Interviewer: An arginine juts from a strand beside a run of hydrophobic side chains, marking the site on our target, a gamma carbonic anhydrase family protein from Bacteroidota.

The target sequence is: MEKVFIAPNASVMGDVTFGKGVSVWYGAVIRADVEKIIIGDNTNIQDTAVLHADPGDPTIIGKSVTVGHGAIVHGAVVGDGSLIGMRATVLNKAKIGKGCIIGAHALVTEKMEIPDYSLAVGAPAKVIRQLTPEQAEKMKLGAQHYVDMAERHDRGEFPLVSTIE

The starting minibinder, 72 residues long, is: PTEDERARDAFVARAVEALIAEFFAFADFISREYVDFIVELTLELIAEFPLSEEMRERLRKEMQENKERVEQ

Structure prediction before any mutation:
Amino acid sequence: MEKVFIAPNASVMGDVTFGKGVSVWYGAVIRADVEKIIIGDNTNIQDTAVLHADPGDPTIIGKSVTVGHGAIVHGAVVGDGSLIGMRATVLNKAKIGKGCIIGAHALVTEKMEIPDYSLAVGAPAKVIRQLTPEQAEKMKLGAQHYVDMAERHDRGEFPLVSTIE
Amino acid sequence: PTEDERARDAFVARAVEALIAEFFAFADFISREYVDFIVELTLELIAEFPLSEEMRERLRKEMQENKERVEQ
């Protein structure tokens, strides 16, 4: 079974289930202290992203999902192969379908449902077009990149810079 | 252009710019296949929306600059 990479300064606690090949990047917080958080295979939780949940609203993230730098996913469901853009926020009971792109800094409000293969942007988020399934499949190349990069970080190719002159 | 057209152009432009930034971040580590896909998708978005020609030119230039950076 392929390992999970958790950066040294990430904070991961509580009822978290990781699929194989998951990576959790620097400064990320995954806090499953009042409800479970499930993260599917090959998903990456990038630098400073936050996953939390409320009782009755688990956070369930599918396979090969990218949760971008500083994004927040809070009590929501994210379908396979989707990209949650940098600093986007996804709130309780939202359901993001498979193969979606949520633009940087977008706000997916409570209970909002984003259909499969959607490009949604803005606050509140608005679907502005659909992606073809072929386009959505190619987004998995980005998620695979993070699987590969996690292996390189795990074996020490990028040591922490501890002395600055 | 009208007030409504300017507002729509700004919204779409911000969306495209955000996607360019998201997709080209860490691009030095991304395969040629992914770069080609991102370029193709970006050009589709620029062409698809009723943007002013000035805005289209700006977005194409931004995309091209990022493409050149990651391909070096």

How should I read the comparisons?

Designer: Every structure and outcome is a computed prediction, with nothing measured at the bench. Each round edits the reference, meaning the best design so far.

Interviewer: Does F26D, in a binder loop, improve the fit with the target?

Designer: Yes, predicted binding improves, and this becomes the reference. Phenylalanine rests against target H69 and Y146, while aspartate hydrogen-bonds to Y146. A small acceptor probably suits these polar rings better.

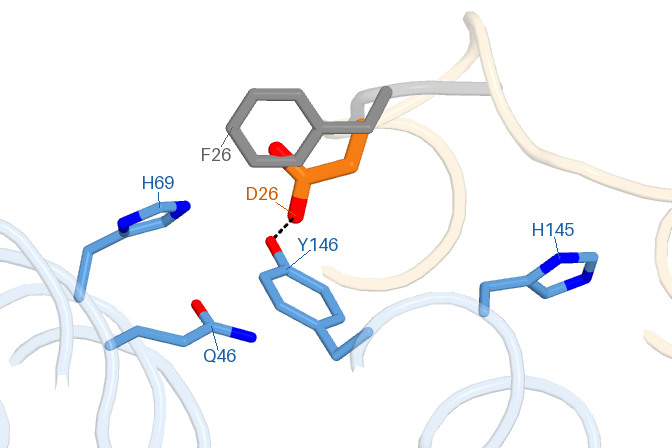
F26D, with the old side chain gray, the new one orange, and target Q46, H69, H145 and Y146 blue. Dashes in these pictures mark polar contacts in a single prediction; some don't hold up in repeat predictions, and the text doesn't count them.

Interviewer: Suppose someone swaps in F23V on the binder's first helix. Is that an upgrade?

Designer: No, a predicted downgrade, so F23 stays. Its ring reaches target I101 and M139, whereas valine, apparently too short, finds no lasting contact.

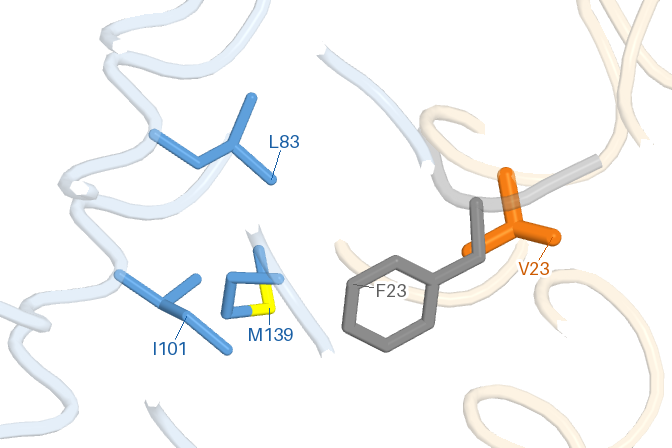
F23V, with target L83, I101 and M139.

Interviewer: Does L45R, on the second helix, make the binder weaker?

Designer: Yes, far weaker in the prediction, so L45 stays. Leucine lies against target L119 and R129, and the variant cannot be placed reliably. A positive charge beside R129 plausibly brings repulsion while spoiling a hydrophobic contact.

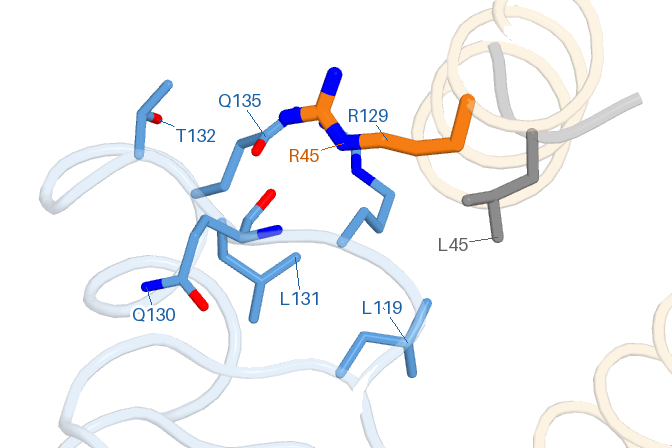
L45R laid onto the earlier design's pose, with target L119, R129, L131 and Q135.

Interviewer: Does Y34L, on the same helix, improve complementarity?

Designer: No, modelled binding worsens, and Y34 stays. Tyrosine covers target L141 and G142, while leucine only grazes K138 and G142. A flat ring may fit better over the space a glycine leaves.

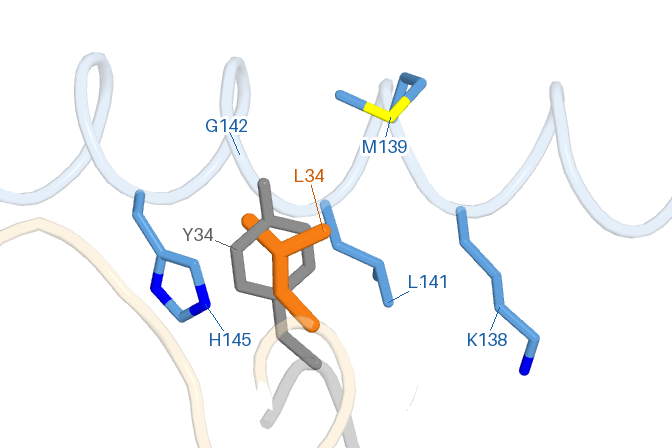
Y34L, with target K138, L141 and G142.

Interviewer: Would L41F, further along that helix, be an upgrade?

Designer: No, the prediction is more of a wash, so L41 stays. Leucine touches target L131, and phenylalanine adds I101 and Q135. Binder E33 also gains a salt bridge to target K138, yet the extra contacts bring no clear benefit.

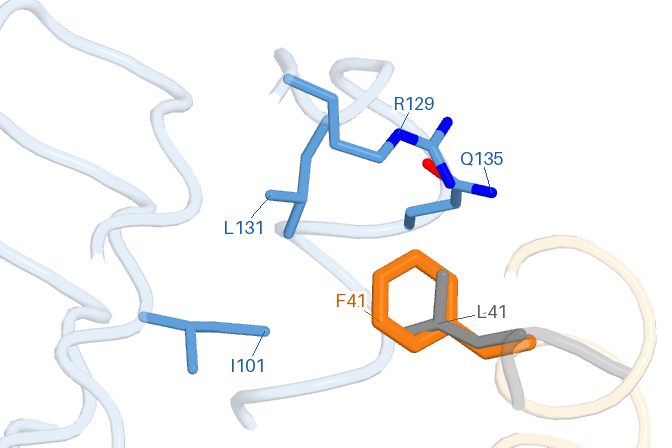
L41F, with target I101, L131 and Q135.

Interviewer: I wonder whether F23I makes a weaker binder.

Designer: Yes, it is expected to be weaker, and it is dropped. Isoleucine loses the ring's hold on target I101 and M139. The pose shifts too, parting binder A15 from target V121 and binder L19 from target L119. Hydrophobicity alone seems insufficient here.

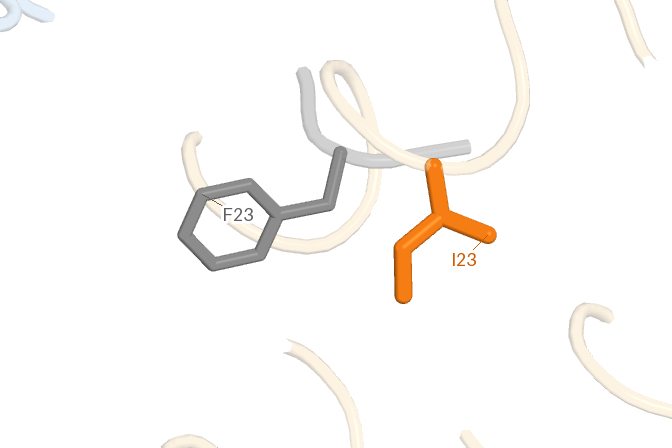
F23I, with the old binder laid onto the new pose and no target residue close enough to draw.

Interviewer: Does F29G/F49M, both in binder loops, improve the fit?

Designer: Yes, computed binding improves, and both edits carry forward. F29 lies against target H145 and M149, with a backbone hydrogen bond to H145, whereas glycine merely brushes H145. Methionine touches target I128 more lightly than F49 does. These thinner contacts don't explain the gain, and neither edit can take the credit alone.

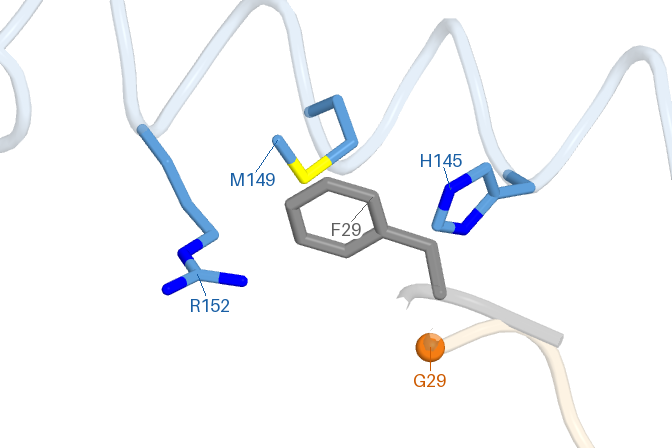
F29G, with target H145, M149 and R152.

Interviewer: Suppose E22W/L41F goes in, editing the first and second helices. An upgrade?

Designer: No, a modelled downgrade, so neither is kept. Tryptophan spreads over target L83 through M86 but lacks glutamate's hydrogen bond to the M86 backbone. F41 again adds target I101 and Q135, while binder F23 loses I101. Since L41F alone is neutral on an earlier reference, suspicion falls on tryptophan or the combination.

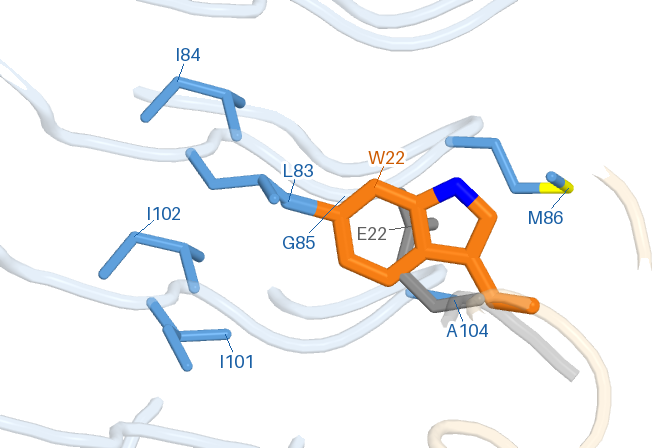
E22W, with target L83, I84, G85 and M86.

Interviewer: Does D4A, early in the first helix, weaken the binder?

Designer: Not weaker, just equivalent in the prediction, and the reference stands. Neither side chain makes a lasting contact with the target.

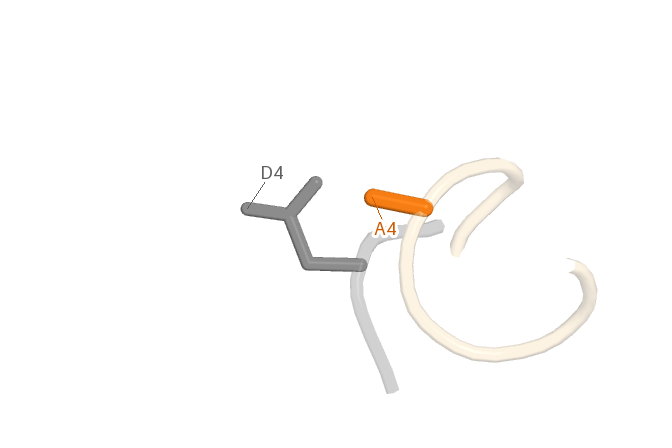
D4A, with no target residue close enough to draw.

Interviewer: Does E22N/E33Y improve complementarity?

Designer: No, predicted binding worsens, and both are dropped. Asparagine keeps the hydrogen bond to target M86 but trades packing against L83 and G85 for M86 and A104. On the second helix, E33 leans on target L141, while tyrosine finds no steady partner. Either loss could be responsible.

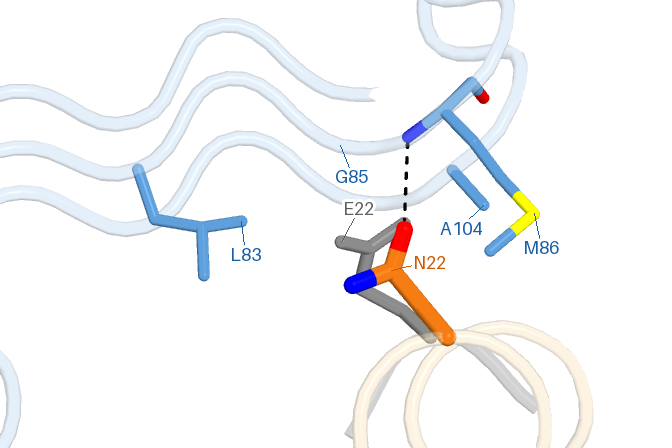
E22N, with target L83, G85, M86 and A104.

Interviewer: Would F37D/L45R, both on the second helix, be an upgrade?

Designer: No, a large predicted downgrade, and it is discarded. F37 normally sits against target Q135, K138 and M139, and L45 against L119 and R129, but this variant has no trustworthy placement. L45R is very damaging alone, so the aspartate's share is unknown.

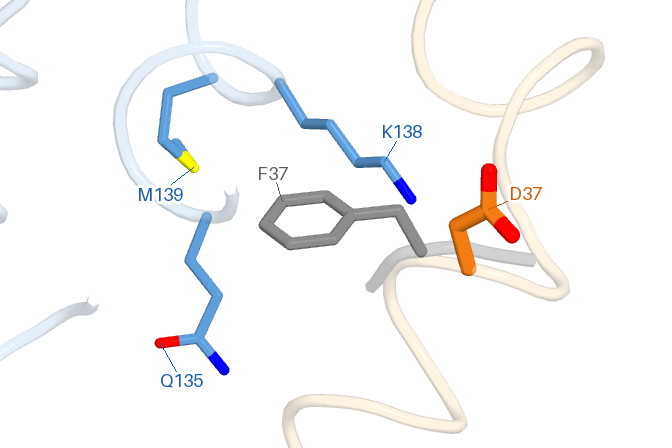
F37D laid onto the earlier design's pose, with target Q135, K138 and M139.

Interviewer: Can you tell me whether F23Y weakens the binder?

Designer: Yes, it is computed to be weaker, so F23 remains. Both rings touch target I101, so the contacts don't explain it. Perhaps the hydroxyl is poorly accommodated in hydrophobic surroundings.

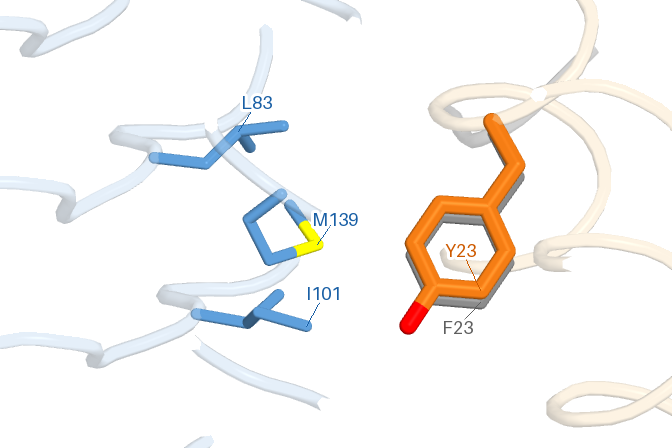
F23Y, with target L83, I101 and M139.

Interviewer: Do the loop edits I30M/M49F improve the fit?

Designer: No, modelled binding is about unchanged, and the reference stands. M30 adds target G142 to isoleucine's contact with H145. F49 meets target I128 and R129, where methionine only skims I128. The edits could each be neutral, or could offset each other.

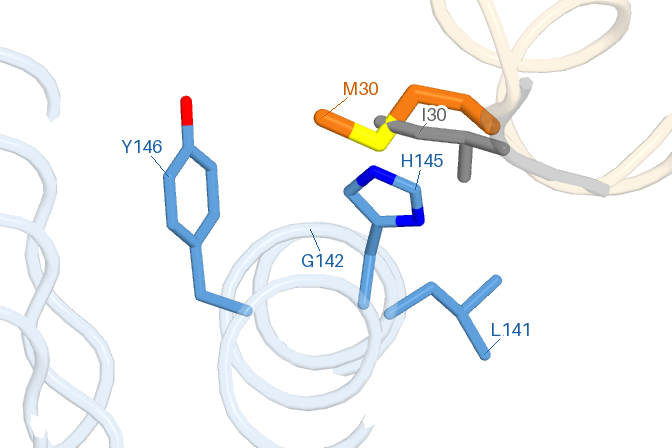
I30M, with target G142 and H145.

Interviewer: Suppose someone swaps in F11W/V12Y on the first helix. Is that an upgrade?

Designer: Yes, a predicted upgrade, and the new reference. Tryptophan keeps phenylalanine's contacts with target V121 and K126 and exchanges G122 for I128. Where valine has no steady partner, Y12 hydrogen-bonds to target K126 and rests on I128. Large rings with polar groups may suit this partly hydrophobic, partly charged strand, though their contributions aren't separated.

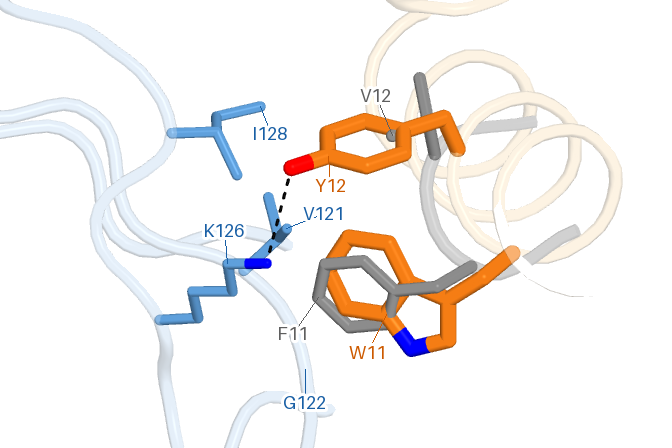
F11W/V12Y, with target V121, G122, K126 and I128.

Interviewer: Does M49F by itself make this binder weaker?

Designer: Yes, weaker by prediction, so M49 stays. Both side chains touch target I128, but with phenylalanine, binder Y12 loses its hydrogen bond to target K126. Another ring near I128 may disturb Y12, which would fit the wash seen with I30M/M49F, where that tyrosine is absent.

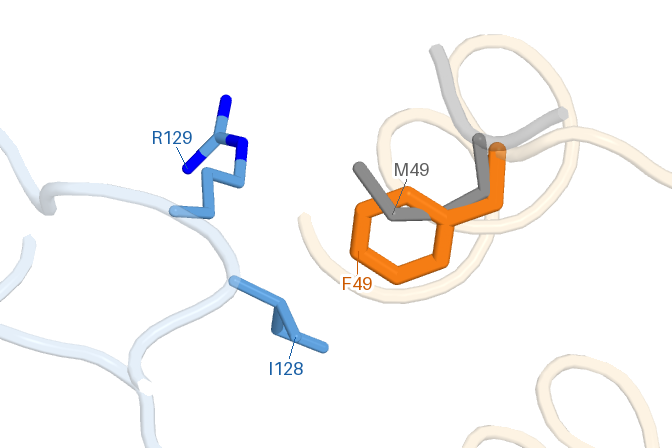
M49F, with target I128 and R129.

Interviewer: Does D28A, in a binder loop, improve complementarity?

Designer: No, expected binding is about the same, and D28 stays. Aspartate only grazes target H145 and alanine has no steady contact, so little seems to be at stake.

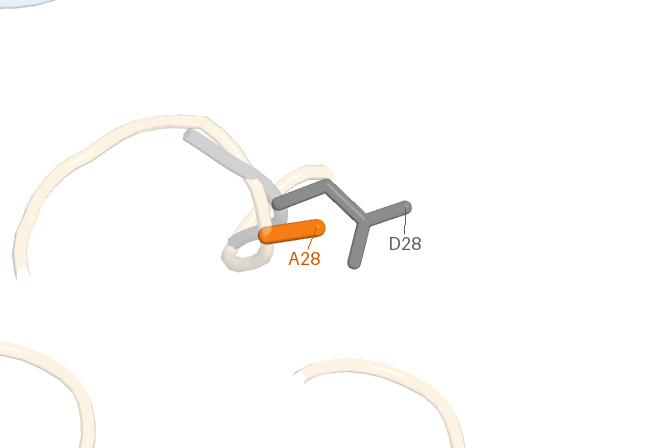
D28A, with no target residue close enough to draw.

Interviewer: Would R58E, on the third helix, be an upgrade?

Designer: No, a computed wash, and it isn't kept. Neither residue engages the target, which probably explains why reversing the charge matters so little.

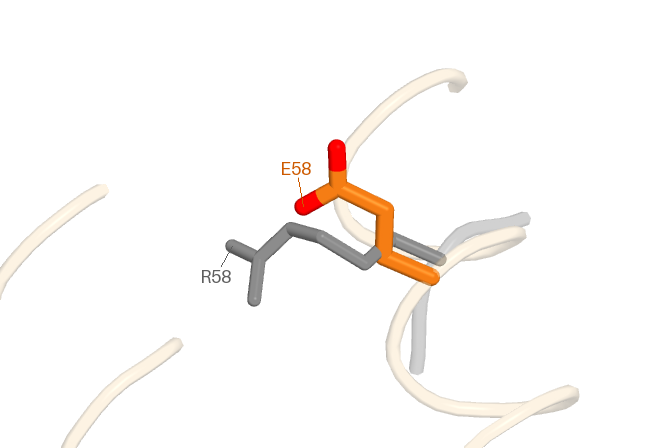
R58E, with no target residue close enough to draw.

Interviewer: I wonder whether Y34W/E44G, on the second helix, weakens the binder.

Designer: Yes, predicted binding is weaker, and the reference stands. Tryptophan keeps tyrosine's contact with target L141 and adds M139. Glycine gives up glutamate's salt bridge to target R129 and hydrogen bond to Q135, and it can also loosen a helix. That is a plausible cause, but neither edit appears alone.

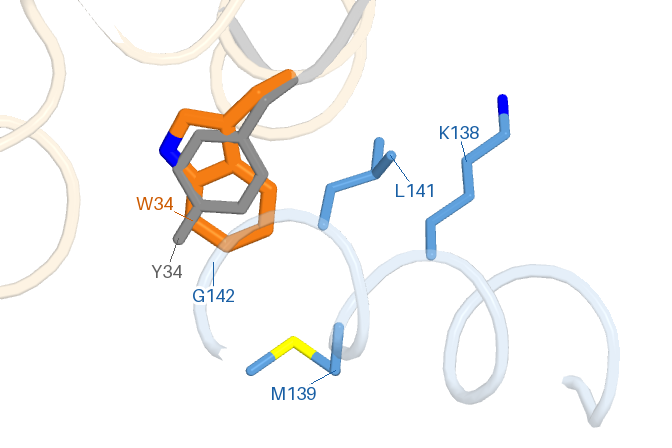
Y34W, with target K138, M139, L141 and G142.

Interviewer: Which design comes out best overall?

Designer: The one carrying F11W/V12Y/F26D/F29G/F49M. It ranks far above the start in the predictions, with a confidently modelled interface.

Its sequence is: PTEDERARDAWYARAVEALIAEFFADADGISREYVDFIVELTLELIAEMPLSEEMRERLRKEMQENKERVEQ

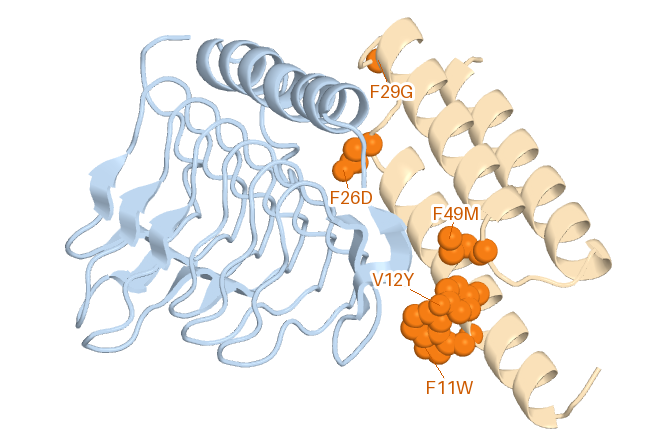
The whole final complex, with the target pale blue, the binder pale orange, and side chains that differ from the start as orange spheres.

Interviewer: So what does this target want from a binder?

Designer: On the binder's first helix, the predictions favor W11 and Y12 together against target V121, K126 and I128. They favor glutamate at 22, bonding to the target's M86 backbone, and phenylalanine at 23 against target I101. In the loops, they prefer aspartate at 26, which in the best design hydrogen-bonds to target H69 and Y146, and methionine at 49. Glycine at 29 is supported only as part of a pair.

On the second helix, they favor tyrosine at 34 against target L141 and leucine at 45 against target L119 and R129. The best design also keeps F37 against target M139, and E44 and E48 in salt bridges with that arginine, though none of the three is tested alone.

Above all, the predictions argue against arginine at binder position 45. They also disfavor valine, isoleucine or tyrosine at 23 and leucine at 34, and they give no reason to add bulk simply to gain contacts.